# Reading a nanobody interface with Ecdysone-induced gene 71Ea

The target is Ecdysone-induced gene 71Ea from Sophophora: MRLKTVLTIFFAISLTLVAGQDRDCDELARRCESCVRRLNNTIDRDLPLFNRECRQRTELSWRWRNVGRCELSKLNCLGWQSPMNCEDIAMRAGMERRRT

The starting nanobody, numbered sequentially along its chain, is: QVQLQESGGGLVQAGGSLRLSCTTSGFTFIPFTMSWFRQAPGEEREFVGAIRVFDGGTDYADSVKGRFTISRDNAKNTFYLQMNSLKTEDTAVYYCAASNRFGFRMVKEEYYDYWGQGTQVTVSS

Here is the predicted structure of the unmutated complex.
């Protein structure tokens, strides 16, 4: 599906299922950021337990960068066809891979 | 030695309430998703509901929405299924499950790596 859609996009830049898909997840993230900022709940915003856990699980492979609620929600939106573990999140968030 | 243990099952009259508990032990990590499934005799195991541990998001099967509530005790590695307005159709063995993953609609059995032994809930008319 995604491969065929990407190939089709090359000829029809102005409309795509992929562009619509990405646009929806960007909009979700923007709405999330507005709401989280207004509520100012640092635990819900910063996800300290999630980040601590994923940093530990990935410490041999990734330089973990903390992920906030809204970035996590966007990554979840973009990956809705399969569930994600910490390694998947690190990859999708563009974190730095360790060289060992 | 990862273990999930359900408790709280039993016999209850239709219209009544029951609260199931799932206690986790032996985990070296905090699961991302915890869920309840159920299986009636002669049926396939079906999704009841799930909670994403780190963001608190919940999801429920349509057949139980508004009647069942999943919650978690932050002080303990225990999560609950509160079942209200029980119907005879809710009679089943209830299983708790845990996953290292989370995502949109964690409704499939294959998404879960750890399972409890199950607890029987029987709703009489």

Every structure and outcome here is a computed prediction, untested by experiment.

## The CDR3 loop

Does F104L give the target a stronger partner than the reference, meaning the best design so far, here the starting nanobody?

Result: No, a predicted equivalent, so F104 stays. In CDR3, the binder's F104 rests against target W80 and makes a backbone hydrogen bond to target N76. Leucine touches both but lacks that bond, suggesting that an aromatic ring is dispensable here.

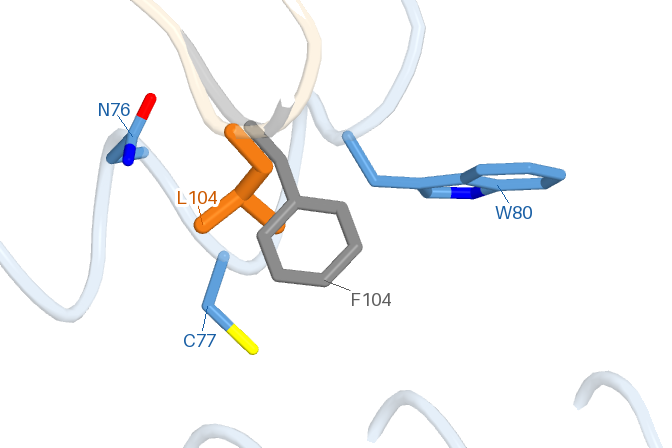
F104L, with the old side chain gray, the new one orange, and target N76, C77 and W80 blue. These views use one predicted model apiece and draw its polar contacts as dashes; the description keeps to bonds found in a majority of the models.

Does M106Y help or harm binding?

Result: It is predicted to harm. The CDR3 methionine lies against target P83, whereas tyrosine finds no steady partner, and other binder residues lose touch with target N85 and I89. A flexible chain may fit here more easily than a rigid ring.

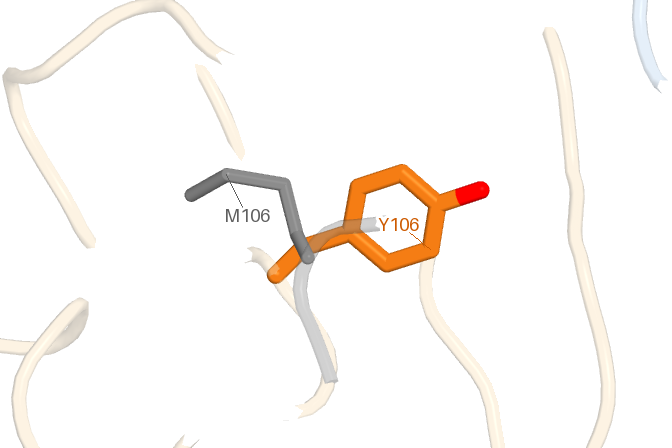
M106Y, with the old binder laid onto the new pose and no target residue near enough to draw.

## CDR1 and the facing helix

Is T28W an improvement or a regression?

Result: A predicted regression. The CDR1 threonine only grazes target E53. The tryptophan variant cannot be placed reliably, so contacts do not explain the loss.

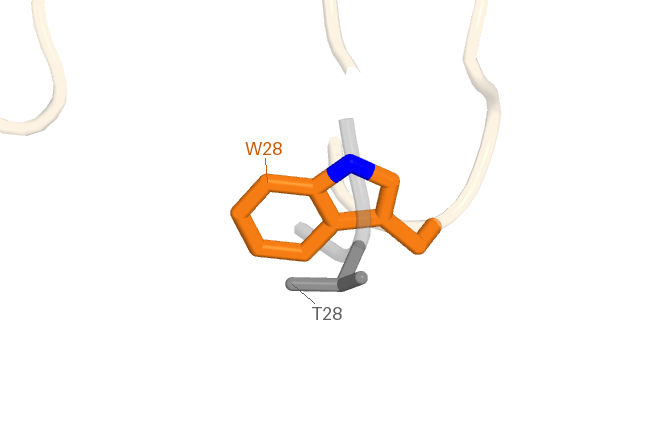
T28W, with no target residue near enough to draw.

Does F32D make the nanobody a stronger partner?

Result: No, a far weaker one in the prediction. F32 of CDR1 sits against target F50, C54, N85 and C86, while the aspartate variant's pose is uncertain. A small, charged group is probably a poor substitute for a ring on this largely nonpolar patch.

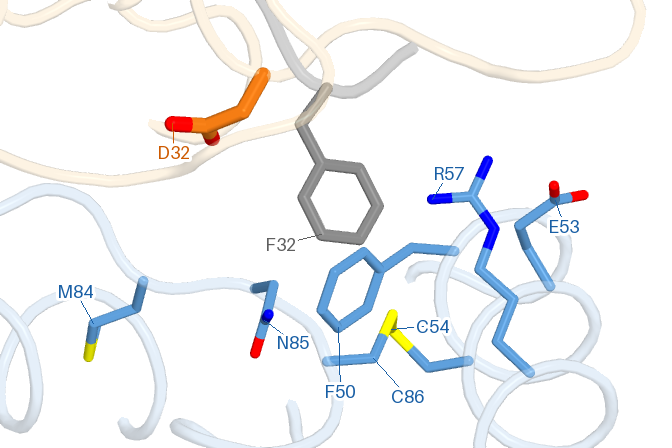
F32D among target residues including F50, C54, N85 and C86.

Is F29R a help or a harm to binding?

Result: A predicted help, and this becomes the reference. The binder's phenylalanine simply leans on target R57. Arginine keeps that contact and adds a salt bridge to target E53 and a hydrogen bond to target Q56. These polar links apparently outweigh the cost of a positive charge beside R57, although contacts also shift elsewhere.

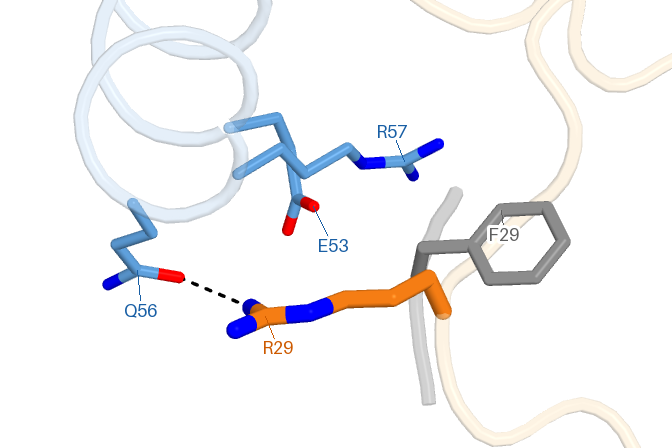
F29R beside target E53, Q56 and R57.

Does R29W+F32Y improve on the reference or fall behind it?

Result: It falls far behind in predicted binding. Tryptophan still touches target R57 but gives up the links to E53 and Q56, while tyrosine loses target F50. The binder's F104 also loses its backbone bond to target N76. This step cannot divide the blame between the replacements.

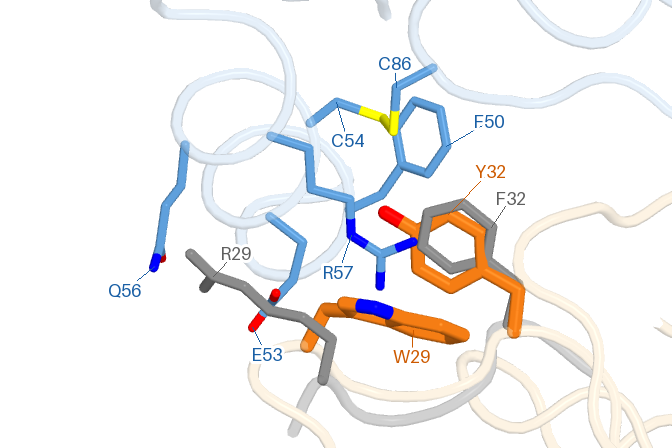
R29W+F32Y with target F50, E53, C54, Q56, R57 and C86.

## The arginines of CDR2 and CDR3

Does R101K offer the target a stronger partner?

Result: No, a computed equivalent, and R101 is kept. This CDR3 arginine lies along the target loop at P83, M84 and N85. Lysine retains P83 and M84, so the contact with N85 seems to matter little.

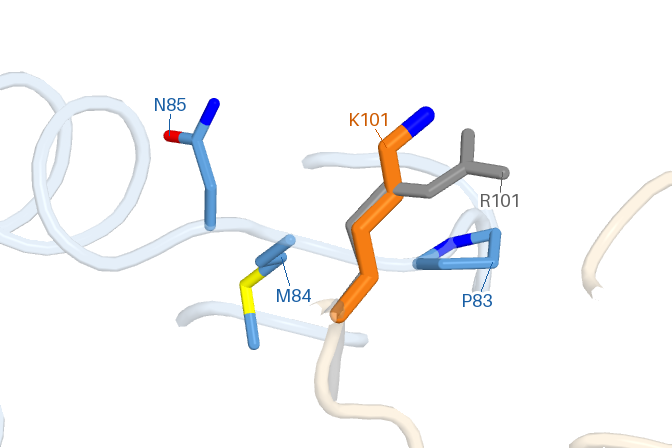
R101K beside target P83, M84 and N85.

Does binding gain or suffer from R52K?

Result: It is expected to suffer. In CDR2, R52 sits near the similarly charged target R69, and lysine has no steady contact. Separating like charges might sound useful, but the binder's F104 also loses its packing against target S73 and N76, so the cost may be indirect.

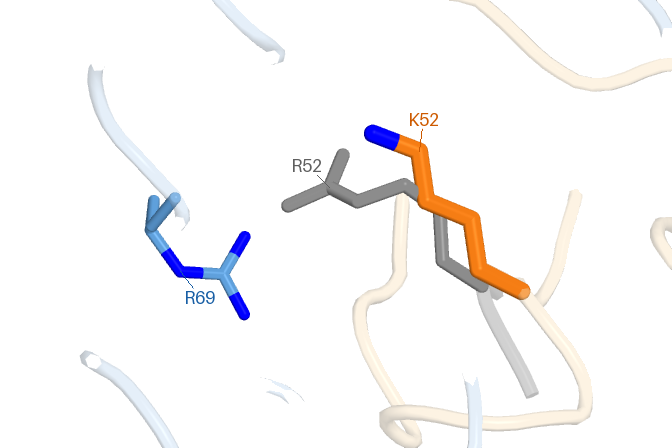
R52K near target R69.

Is F104L+R105K an advance or a setback?

Result: A predicted setback. The binder's F104 now touches target L72, S73 and N76, with a backbone bond to N76; leucine keeps only the packing on N76. Next door, lysine scarcely reaches target Q81, where arginine rested. Either loss could contribute.

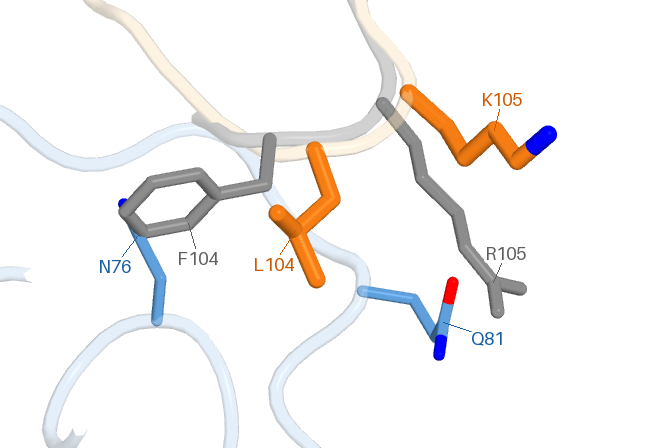
F104L+R105K with target N76 and Q81, the old binder laid onto the new pose.

## The rings around target F50

Does F102W make a stronger partner than the reference?

Result: Yes, a stronger one by prediction, and it is carried forward. F102 of CDR3 touches target F50 and L72 and forms a backbone-to-backbone hydrogen bond with target M84. Tryptophan preserves all this and also packs against N76 and M84. Its larger ring plausibly fills the space between the target's helices and loop more fully.

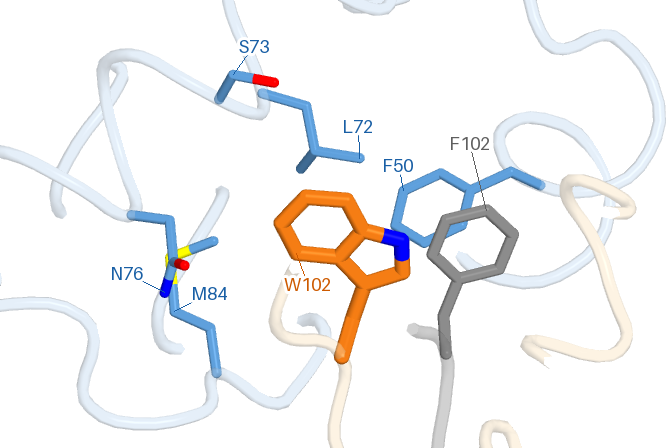
F102W among target F50, L72, S73, N76 and M84.

Does F32Y alone help or harm?

Result: It greatly harms predicted binding. The binder's F32 contacts target F50, E53, C54, R57 and C86, but tyrosine holds only R57 and C86. The sole chemical difference is a hydroxyl. Together with the aspartate result, this suggests a snug site that resists polar groups.

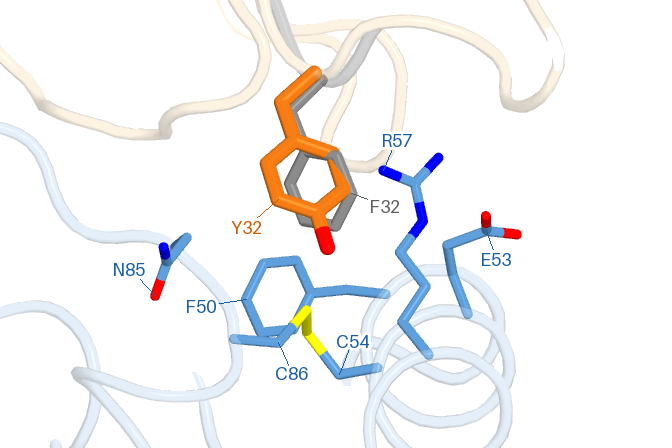
F32Y among target residues including F50, E53, C54, R57 and C86.

## Around target R57 and N76

Is I30P+F104L an improvement or a regression?

Result: A predicted improvement, and both replacements enter the reference. In CDR1, proline keeps isoleucine's backbone hydrogen bond to target R57 and may stiffen the loop. In CDR3, F104 by now offers only its backbone bond to target N76; leucine retains it and packs against S73 and N76. The binder's W102 reaches S73 too. F104L alone was neutral in an earlier background, but neither replacement is isolated in this one, so the credit belongs to the pair.

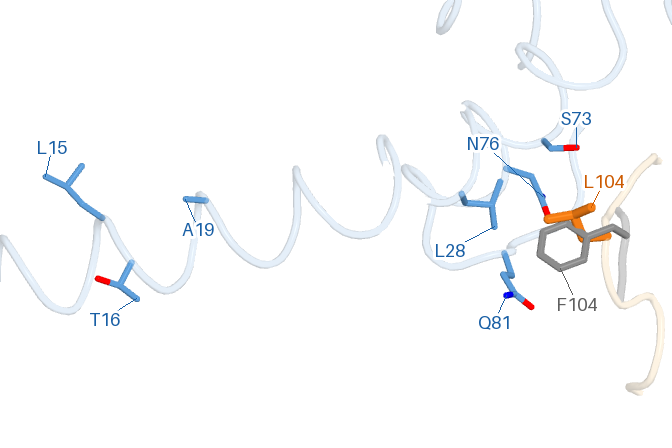
F104L with target residues including L28, S73, N76 and Q81.

Does L104N give the target a stronger partner?

Result: No, a predicted equal, so L104 stays. Asparagine keeps leucine's contacts and adds hydrogen bonds to target S73, N76 and Q81. Polar groups must shed water to form such bonds, which may cancel the benefit.

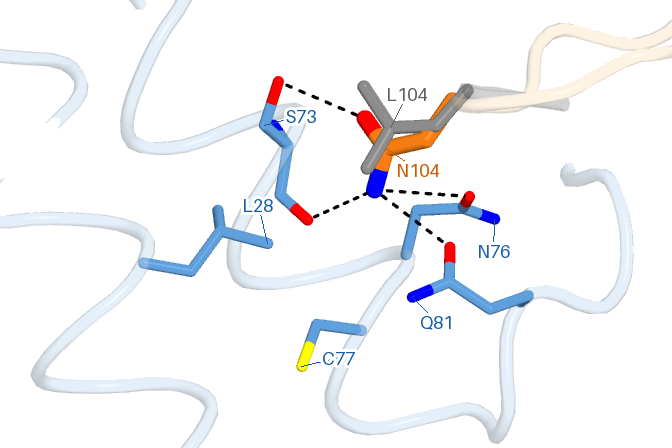
L104N with target L28, S73, N76, C77 and Q81.

## CDR3 and the loop around target P83

Does G103H aid binding or hinder it?

Result: It is modelled to hinder. The binder's glycine just brushes target N76. Histidine touches target N76, Q81, S82 and P83 and bonds to the Q81 backbone, yet its neighbors W102 and L104 both lose target S73. The added bulk, or the loss of glycine's flexibility, may unseat them.

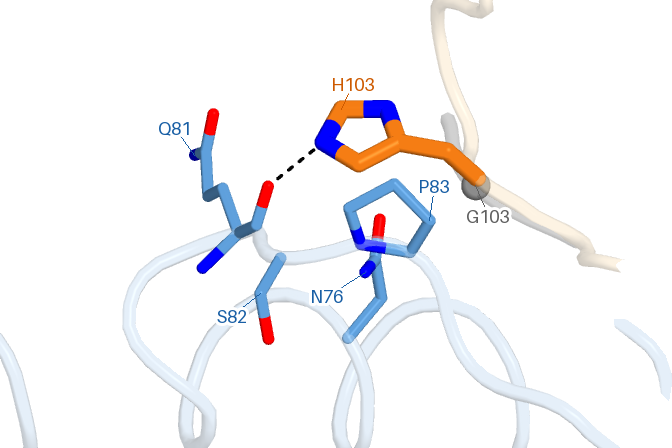
G103H beside target N76, Q81, S82 and P83.

Is Y111F a gain or a loss against the reference?

Result: Neither; predicted binding is on par, and Y111 remains. Either ring at this CDR3 position rests on target P83, so the hydroxyl appears unimportant here.

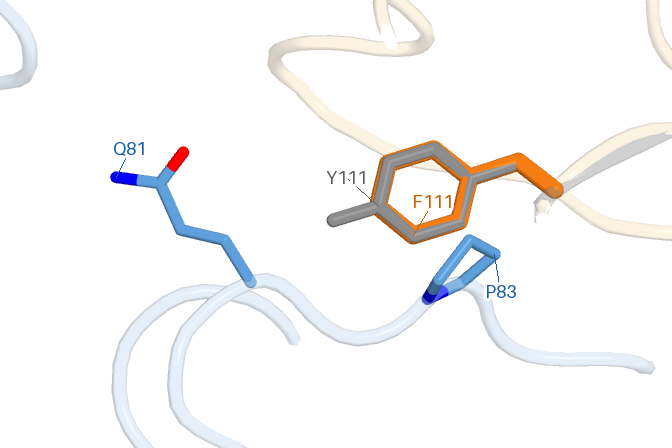
Y111F with target Q81 and P83, the old binder laid onto the new pose.

Does R101S yield a stronger partner?

Result: No, a computed match for the reference, which keeps R101. Like lysine, serine holds target P83 and M84 and lets go of N85. Neither length nor positive charge seems necessary at this position.

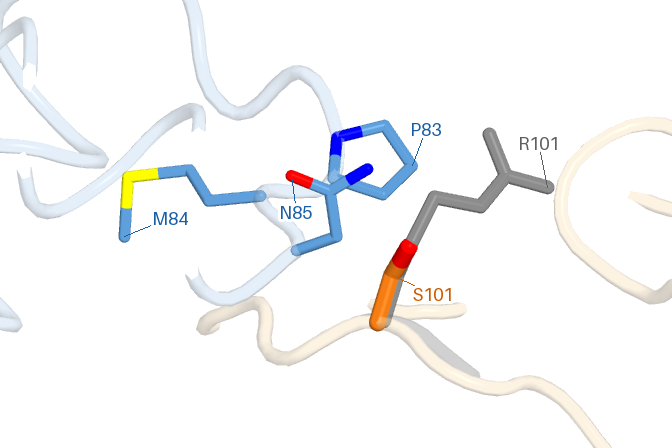
R101S beside target P83, M84 and N85.

Does W102P+R105N help or harm binding?

Result: It is predicted to harm severely. The binder's W102 spans target F50, L72, S73, N76 and M84, whereas R105 only skims target Q81. The variant has no dependable pose. Proline lacks both the large ring and a backbone NH for hydrogen bonding, making it the likelier cause, though the replacements are not tested separately.

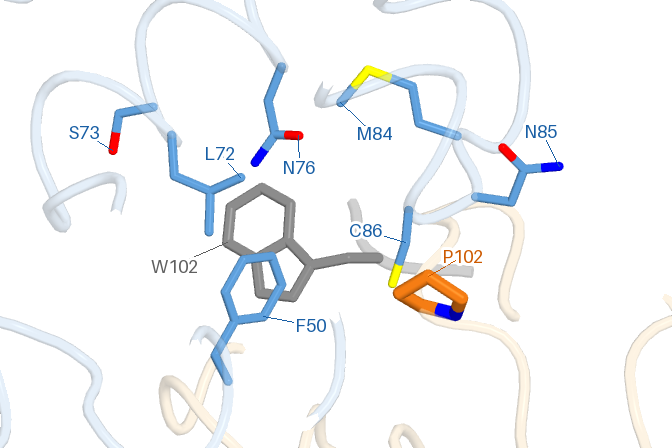
W102P among target residues including F50, L72, S73, N76 and M84.

## The interface as a whole

The best design carries F29R+I30P+F102W+F104L and is predicted to bind far better than the start, with a confidently modelled interface.

Its sequence is: QVQLQESGGGLVQAGGSLRLSCTTSGFTRPPFTMSWFRQAPGEEREFVGAIRVFDGGTDYADSVKGRFTISRDNAKNTFYLQMNSLKTEDTAVYYCAASNRWGLRMVKEEYYDYWGQGTQVTVSS

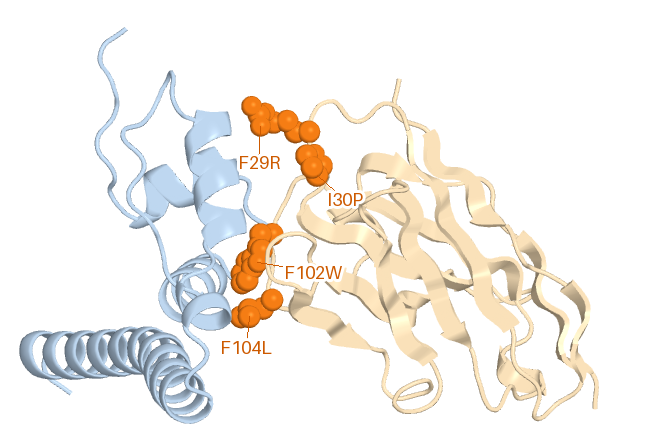
The final complex, with the target pale blue, the binder pale orange and side chains that differ from the start as orange spheres.

The predictions favor a binder built around two aromatic side chains: phenylalanine at 32, against target F50, C54 and C86, and tryptophan at 102, reaching from target F50 and L72 to M84 while its backbone bonds to M84. Arginine at binder position 29 complements target E53 and Q56. Proline at 30 and leucine at 104 are favored together, with backbone bonds to target R57 and N76. In CDR2, F54 covers target L49, F50 and E53, and D55 forms a salt bridge with target R69, though neither binder position is varied.

There is latitude for lysine or serine at binder position 101, asparagine at 104 and phenylalanine at 111. The predictions argue most strongly against aspartate or tyrosine at 32 and against W102P+R105N. They also prefer threonine to tryptophan at 28, arginine to lysine at 52, glycine to histidine at 103 and methionine to tyrosine at 106, and offer no reason to replace the binder's R105. Extra contacts alone do not ensure better predicted binding, especially when neighboring residues lose theirs.